Engineer: The target is molybdenum cofactor biosynthesis protein D from Methanomicrobiales: MQIRVRAFARLREAIGGDLTLEVPRGATMAGLLAAVGEVSGEAHKALFGKNGELQGYVILMHNGRRVRRAEVETLALADGDEVALFPPVAGG

The starting binder is a nanobody: QLQLVESGGGLVQAGGSMRLSCAASRNILAFDLGWHRQAPGKQRELVAKIGLGNPDYADSVKGRFTISRDNTKNTVYLQMNSLKVEDTAVYYCAAYLHALKREYWGQGTQVTVSS

Backbone model:
């Protein structure tokens, strides 16, 4: 199934803009983020810390709705879904 | 880059058991994972694979070998029971990232089954 990924601000620079990724059926948000992190070394550093956990400052949107951290491992994706990645704003 | 490191190989008597481990340097959630083996003078062959769905096994090992994955430890295992001399080979861990069409391979671990 195909998932559209949009990254903003400095995350866009690390990931290289908009992506369409082919992921296995049954993939979760966690699996998608892992795949995005493999795009490049910069992408990986932008999304994940040294222990492999998602950086605390990354804001996740799924089809226009904010995704809670507790949902990342269980949120199932569907074909044609859109995922947006935001960094924190300055002062945040 | 994702790195894979196999461990657990060695010498074992026929009929014995052995568990191989493959540690990944990064999160494995995006990957299909597998074990391959290469006996002396033979081509590398798939032994077992596991993705999000059911594991799949080569006929020669079905019922004797079990592949599993622990995503929290970024590790994949191969439990080998009822080992035969014919199972003697170098065993390789492999990961495939479908989204980017990338393959990753470990350096291999020797398994030797003596009669």
């Amino acid at each position: 199934m195909q998932i559209r990924v949009r990254a903003f601000a400095r995350l866009r620079e690390a990931i290289g803009g908009d992506l369409t990724l082919e992921v296995p059926r049954g993939a979760t948000m966690a699996g998608l983020l892992a795949a995005v992190g493999e795009v490049s070394g910069e992408a990986h550093k932008a999304l994940f810390g040294k222990n492999g956990e998602l950086q605390g400052y990354v804001i996740l949107m799924h089809n226009g709705r904010r995704v809670r951290r507790a949902e990342v491992e269980t949120l199932a994706l569907a074909d044609g879904d859109e995922v947006a990645l935001f960094p924190p704003v300055a002062g945040g | 880059q994702l790195q894979l490191v196999e461990s657990g190989g060695g010498l074992v008597q026929a009929g014995g058991s052995m568990r191989l481990s493959c540690a990944a340097s990064r999160n494995i959630l995006a990957f299909d994972l597998g074990w391959h083996r290469q006996a002396p003078g033979k081509q590398r062959e798939l032994v077992a694979k596991i993705g999000l769905g059911n594991p799949d096994y080569a006929d020669s090992v079905k019922g004797r070998f079990t592949i599993s994955r622990d995503n929290t430890k970024n590790t994949v295992y191969l439990q080998m029971n009822s080992l035969k001399v014919e199972d003697t080979a170098v065993y390789y861990c492999a990961a495939y990232l479908h989204a980017l069409k990338r393959e990753y391979w470990g350096q291999g671990t020797q398994v030797t089954v003596s009669s």

How does it sit?

Analyst: Nothing here is measured in a lab; structures and outcomes alike come from prediction. Numbering is sequential along each chain, not by an antibody scheme.

In the binder's CDR1 loop, Arg26 forms a salt bridge with target Glu38 and rests against His44. Binder Leu29 touches target Ala30, the binder's own Ala30 meets target Ala34 and Ala35, and Phe31 lies against target Glu38. In CDR2, Leu52 covers target Pro24 and Gly26.

In CDR3, Leu97 contacts target Ala35 and Glu38, and Ala99 meets target Leu21. Leu100 leans on target Glu38 and Val39, while binder Arg102 hydrogen-bonds to their backbone.

Engineer: I'll call the best binder at each point the parent. Does the mutation L52Y impair its binding?

Analyst: No, predicted binding is left intact. Tyrosine keeps leucine's contacts with target Pro24 and Gly26 and also reaches Ala27. There seems to be room for a ring, but it brings no clear gain, so the parent stays.

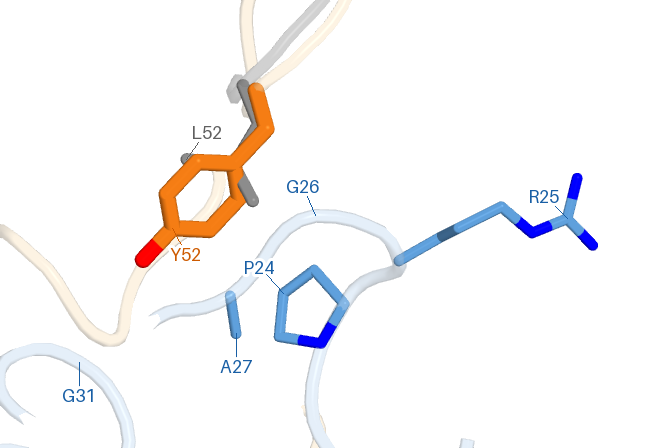
L52Y near target Pro24, Gly26 and Ala27, with the old side chain gray, the new one orange and target residues blue. Each close-up shows one of several predicted models, with close polar atoms joined by dashes; some don't hold up in repeat predictions, and the text doesn't count them.

Engineer: Tell me whether the N27I/L29Y/H98N variant gains or loses affinity.

Analyst: It loses much of its predicted affinity. In the parent, Leu29 sits against target Ala30, while Asn27 and His98 only graze target Ala34 and Glu22, respectively. The variant has no reliable placement, and the blame cannot be divided among its mutations.

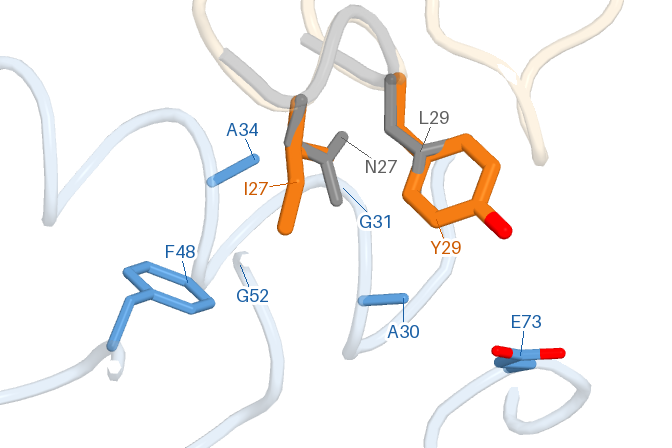
L29Y and N27I laid onto the parent's pose, near target Ala30, Gly31 and Ala34.

Engineer: What is the impact of L100I on binding strength?

Analyst: Computed binding strength falls sharply. Leu100 lies against target Glu38 and Val39, and with isoleucine the binder finds no convincing position. Both are hydrophobic, so isoleucine's branch next to the backbone may suit this loop less well.

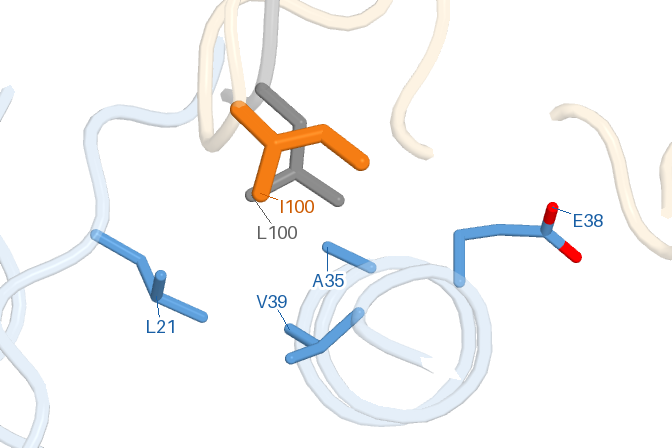
L100I beside target Leu21, Ala35, Glu38 and Val39.

Engineer: Does binding get worse or better with R26Y/L29N/L52F?

Analyst: Far worse, the prediction says. The variant gives up the charge that pairs with target Glu38, puts a polar group by target Ala30 and places a ring by target Pro24. No trustworthy complex emerges to show which matters most.

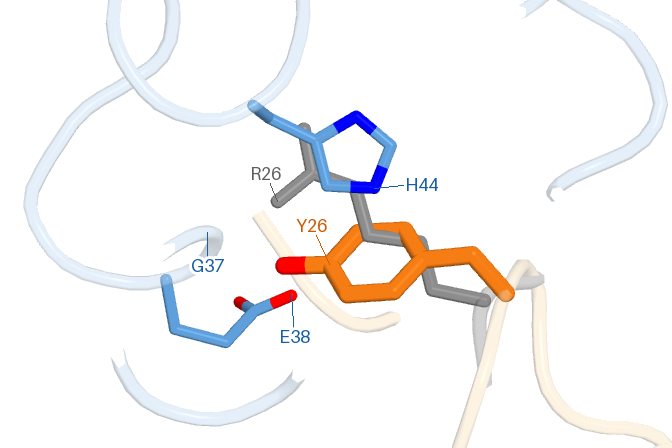
R26Y laid onto the parent's pose, near target Gly37, Glu38 and His44.

Engineer: Explain whether R26L gains or loses affinity compared with the parent.

Analyst: It is predicted to lose a great deal. Leucine cannot replace the salt bridge from Arg26 to target Glu38, and the binder's placement becomes uncertain. Since this mutation comes alone, I infer that a long, positive side chain matters here.

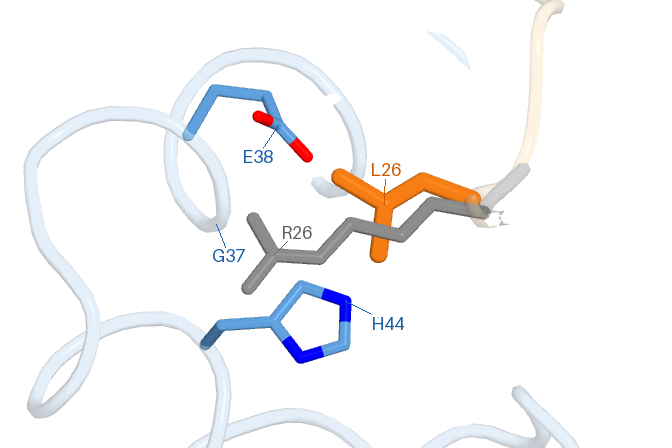
R26L overlaid on the parent's pose, beside target Glu38 and His44.

Engineer: I'm tempted to drop L29N/L97M/R102M. Would I miss a better binder?

Analyst: No, drop it; expected binding declines steeply. The parent's two leucines touch the target helix at Ala30, Ala35 and Glu38, and its Arg102 hydrogen-bonds to the target backbone, as a methionine side chain cannot. Without a dependable pose, any of these changes could be responsible.

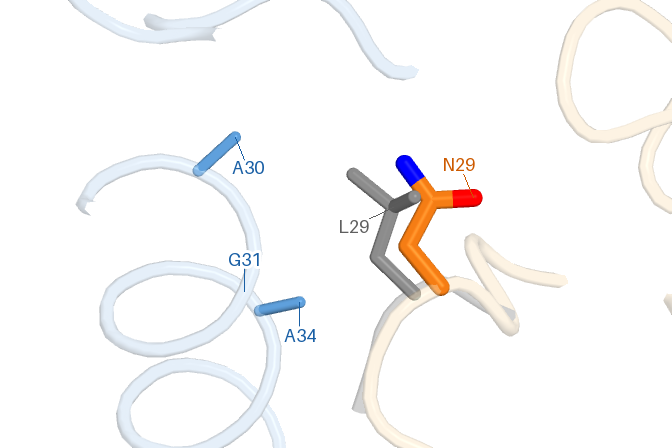
L29N laid onto the parent's pose, near target Ala30, Gly31 and Ala34.

Engineer: Does F31Y/L52Y/L100I impair binding?

Analyst: No, it improves predicted binding and becomes the parent. Tyr31 still lies against target Glu38 and adds a hydrogen bond to it. Tyr52 extends to target Ala27, while Ile100 keeps only target Val39. Elsewhere, binder Asp32 and His98 now meet target Pro24, and binder Arg102 loses its hydrogen bonds to the target backbone.

The new bond to Glu38 is a plausible contributor, but this variant doesn't isolate it. Context evidently matters, since L100I alone is very damaging.

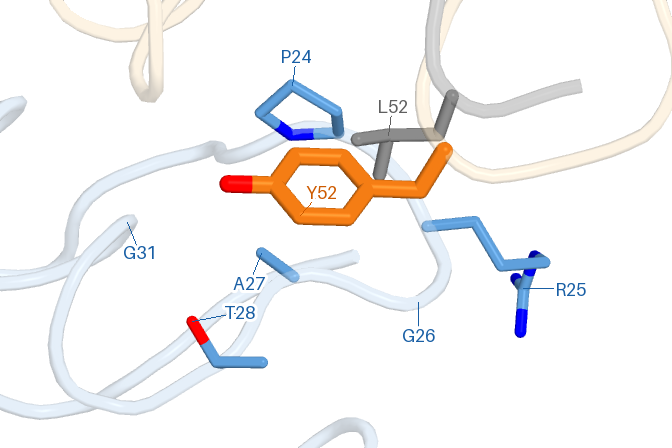
L52Y beside target Pro24, Gly26, Ala27 and Thr28.

Engineer: On that parent, does A99H gain or lose affinity?

Analyst: It loses modelled affinity heavily. In this parent, Ala99 makes a backbone-to-backbone hydrogen bond with Glu22 on a target strand. The histidine variant cannot be placed with confidence. Such a bond needs the chains close together, which a bulky ring may prevent.

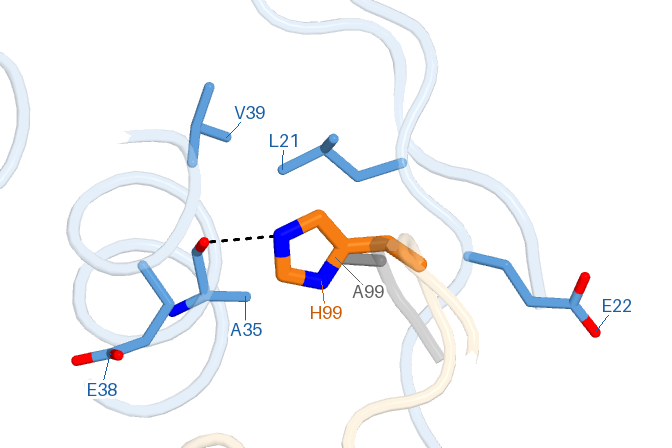
A99H near target Leu21, Glu22 and Val39.

Engineer: Identify the impact of Y31W on binding strength.

Analyst: Predicted strength decreases greatly. Tyr31 both rests on target Glu38 and hydrogen-bonds to it, whereas the tryptophan variant has no settled pose. Tryptophan is larger and carries its hydrogen-bond donor elsewhere, so being aromatic is apparently not enough.

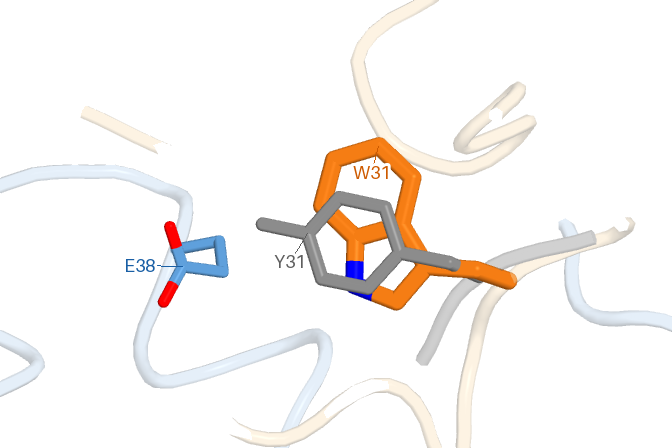
Y31W beside target Glu38.

Engineer: Is binding worse or better with D32M?

Analyst: Much worse, going by the prediction. Binder Asp32 touches target Pro24, and methionine leaves no credible arrangement. A hydrophobic side chain might seem a good partner for proline, so that contact doesn't explain the loss.

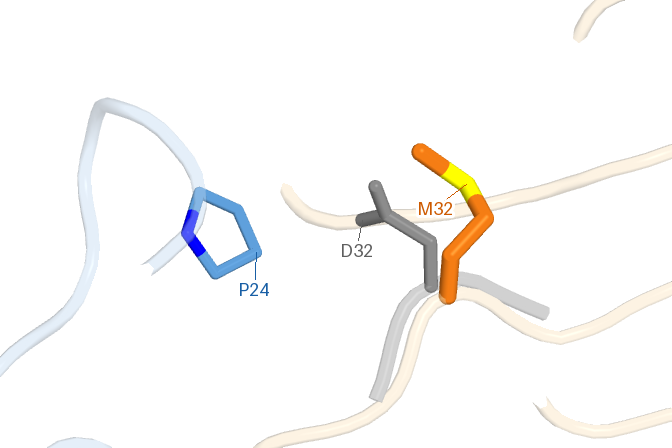
D32M beside target Pro24.

Engineer: Compared with the parent, does L97N gain or lose affinity?

Analyst: Neither; computed affinity is conserved. Leu97 rests against target Glu38, while asparagine only brushes it, suggesting that this contact contributes little. The parent keeps leucine.

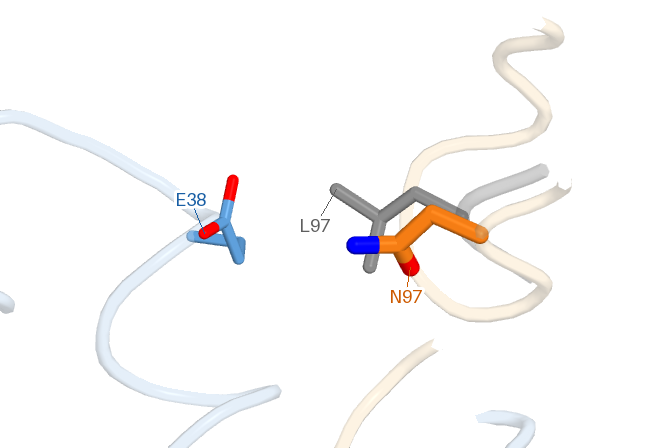
L97N beside target Glu38.

Engineer: I'm tempted to drop I100L. Would I miss a better binder?

Analyst: Yes, keep it; it is predicted to bind better and becomes the parent. Ile100 sits against target Val39, whereas the restored leucine only skims Glu38 and Val39, so the contacts don't account for the gain. It does agree with the earlier preference for leucine.

Only F31Y/L52Y now separates the parent from the start. Since L52Y alone changes little, Tyr31 appears to help, at least alongside Tyr52.

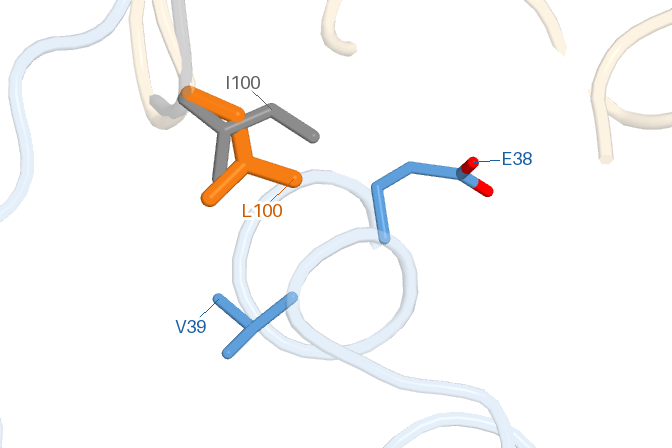
I100L beside target Glu38 and Val39.

Engineer: Does A30V/Y31G/Y52R impair binding?

Analyst: Yes, predicted binding is severely impaired. Valine adds bulk against target Ala34 and Ala35, glycine removes the ring and hydroxyl facing target Glu38, and arginine brings charge to the target's Pro24 patch. Each could hurt, and there is no reliable structure to distinguish them.

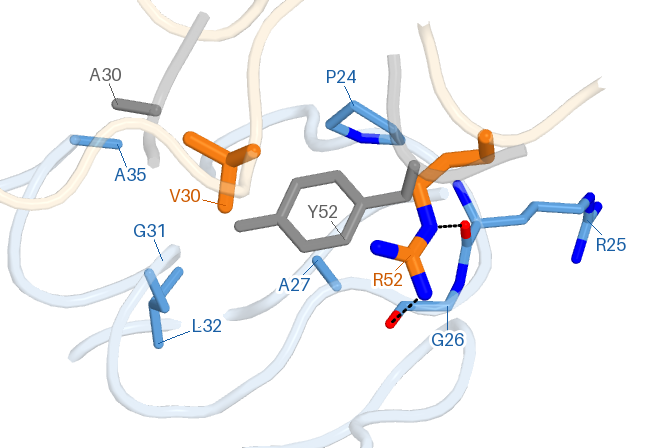
Y52R and A30V near target Pro24, Gly26, Ala27 and Ala35.

Engineer: Tell me whether L29Y alone gains or loses affinity.

Analyst: It suffers a large loss of expected affinity. Binder Leu29 meets target Ala30, and with tyrosine the docking becomes uncertain. The ring may fit poorly against the helix. Both variants carrying Asn29 also fare badly, which fits a preference for leucine, though they include other mutations.

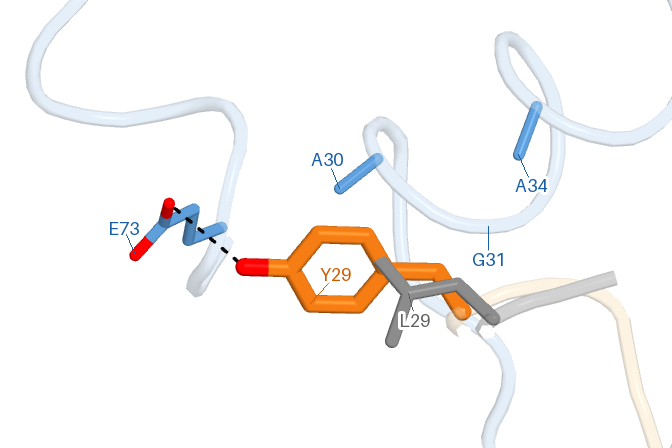
L29Y near target Ala30, Gly31, Ala34 and Glu73.

Engineer: How does R26K affect binding strength?

Analyst: Modelled binding strength increases, and this variant becomes the parent. Arg26 has a salt bridge to target Glu38, a hydrogen bond to target His44 and close contact with both. Lysine retains just the salt bridge. Together with R26L, that suggests the charge matters and the His44 contact is dispensable, though the contacts don't show why lysine does better.

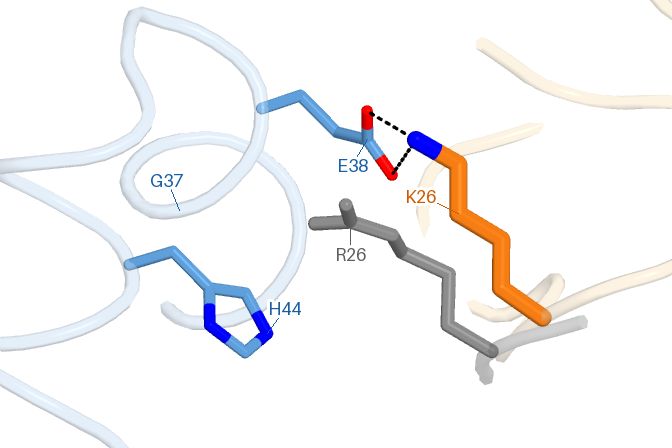
R26K beside target Gly37, Glu38 and His44.

Engineer: Does binding get worse or better with Y52N?

Analyst: It is expected to get far worse. Tyr52 spans target Pro24, Gly26 and Ala27, while asparagine reaches only Gly26. A short polar side chain probably covers too little of this loop.

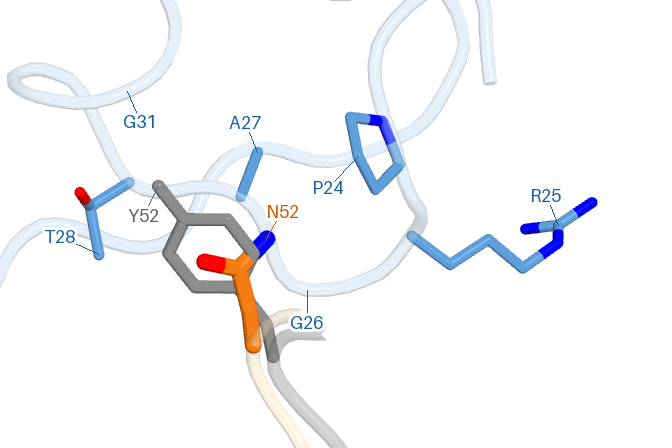
Y52N near target Pro24, Gly26 and Ala27.

Engineer: Explain whether Y52F gains or loses affinity against the parent.

Analyst: It loses predicted affinity by a wide margin. Phenylalanine keeps the contacts with target Pro24, Gly26 and Ala27, but binder Tyr31 no longer rests against target Glu38. The Tyr52 hydroxyl may help set the binder's orientation. That is tentative, since no hydrogen bond is evident for it.

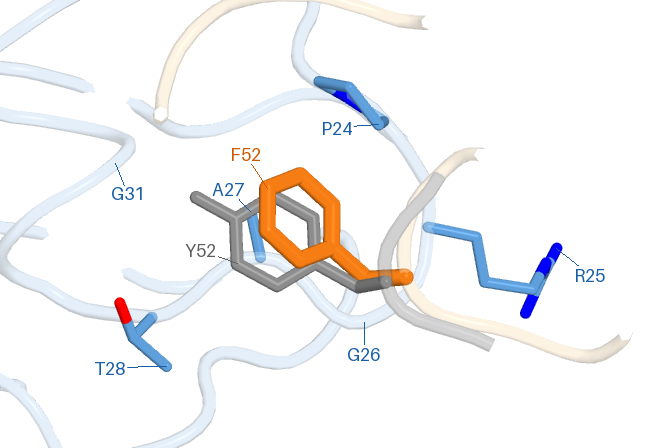
Y52F near target Pro24, Gly26 and Ala27.

Engineer: I'm tempted to drop A30L. Would I miss a better binder?

Analyst: No, drop it; computed binding declines sharply. Binder Ala30 nestles against target Ala34 and Ala35, and the leucine variant has no convincing fit. The helix probably lies too close to admit a larger side chain.

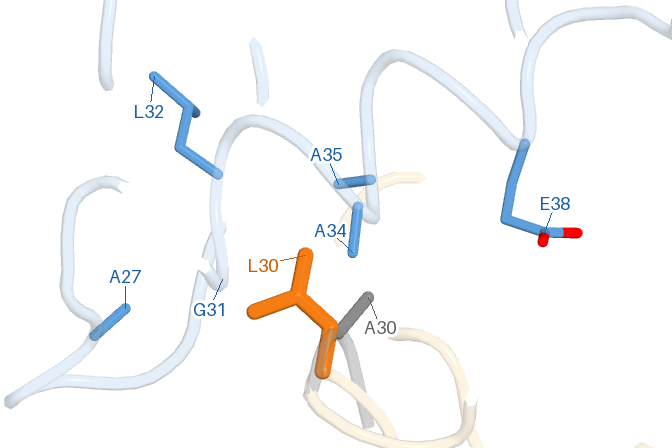
A30L near target Gly31, Ala34 and Ala35.

Engineer: Which design is best overall?

Analyst: The one carrying R26K/F31Y/L52Y. Its interface is confidently modelled, and it is predicted to bind far better than the start: QLQLVESGGGLVQAGGSMRLSCAASKNILAYDLGWHRQAPGKQRELVAKIGYGNPDYADSVKGRFTISRDNTKNTVYLQMNSLKVEDTAVYYCAAYLHALKREYWGQGTQVTVSS

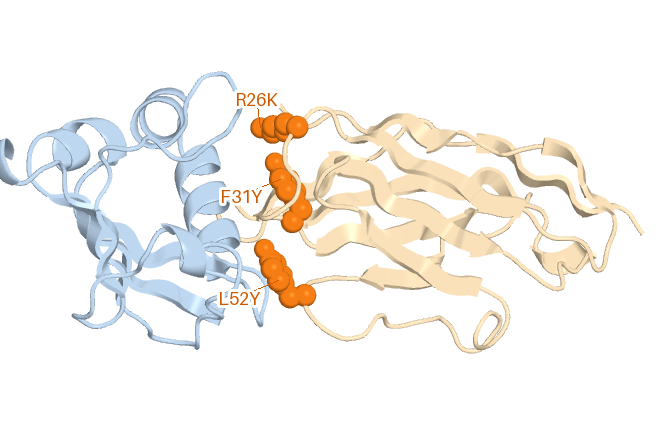
The final complex, with the target pale blue, the binder pale orange and the R26K/F31Y/L52Y side chains as orange spheres.

Engineer: So what does this target want from a binder?

Analyst: The predictions favor two partners for Glu38 on the target helix: a positive side chain at binder position 26, preferably lysine, and a hydrogen-bonding tyrosine at 31. Against the helix's alanines, they favor leucine at binder position 29 and a small alanine at 30.

Over the target loop from Pro24 to Ala27, they favor binder Tyr52, with binder Asp32 and His98 also meeting Pro24. In CDR3, they favor a small Ala99, whose backbone pairs with target Glu22, and leucine over isoleucine at 100. Binder position 97 accepts leucine or asparagine.

They argue against removing the binder's charge at 26, adding bulk at 29, 30, 31 or 99 beyond these choices, putting methionine at 32, or exchanging Tyr52 for asparagine or even phenylalanine.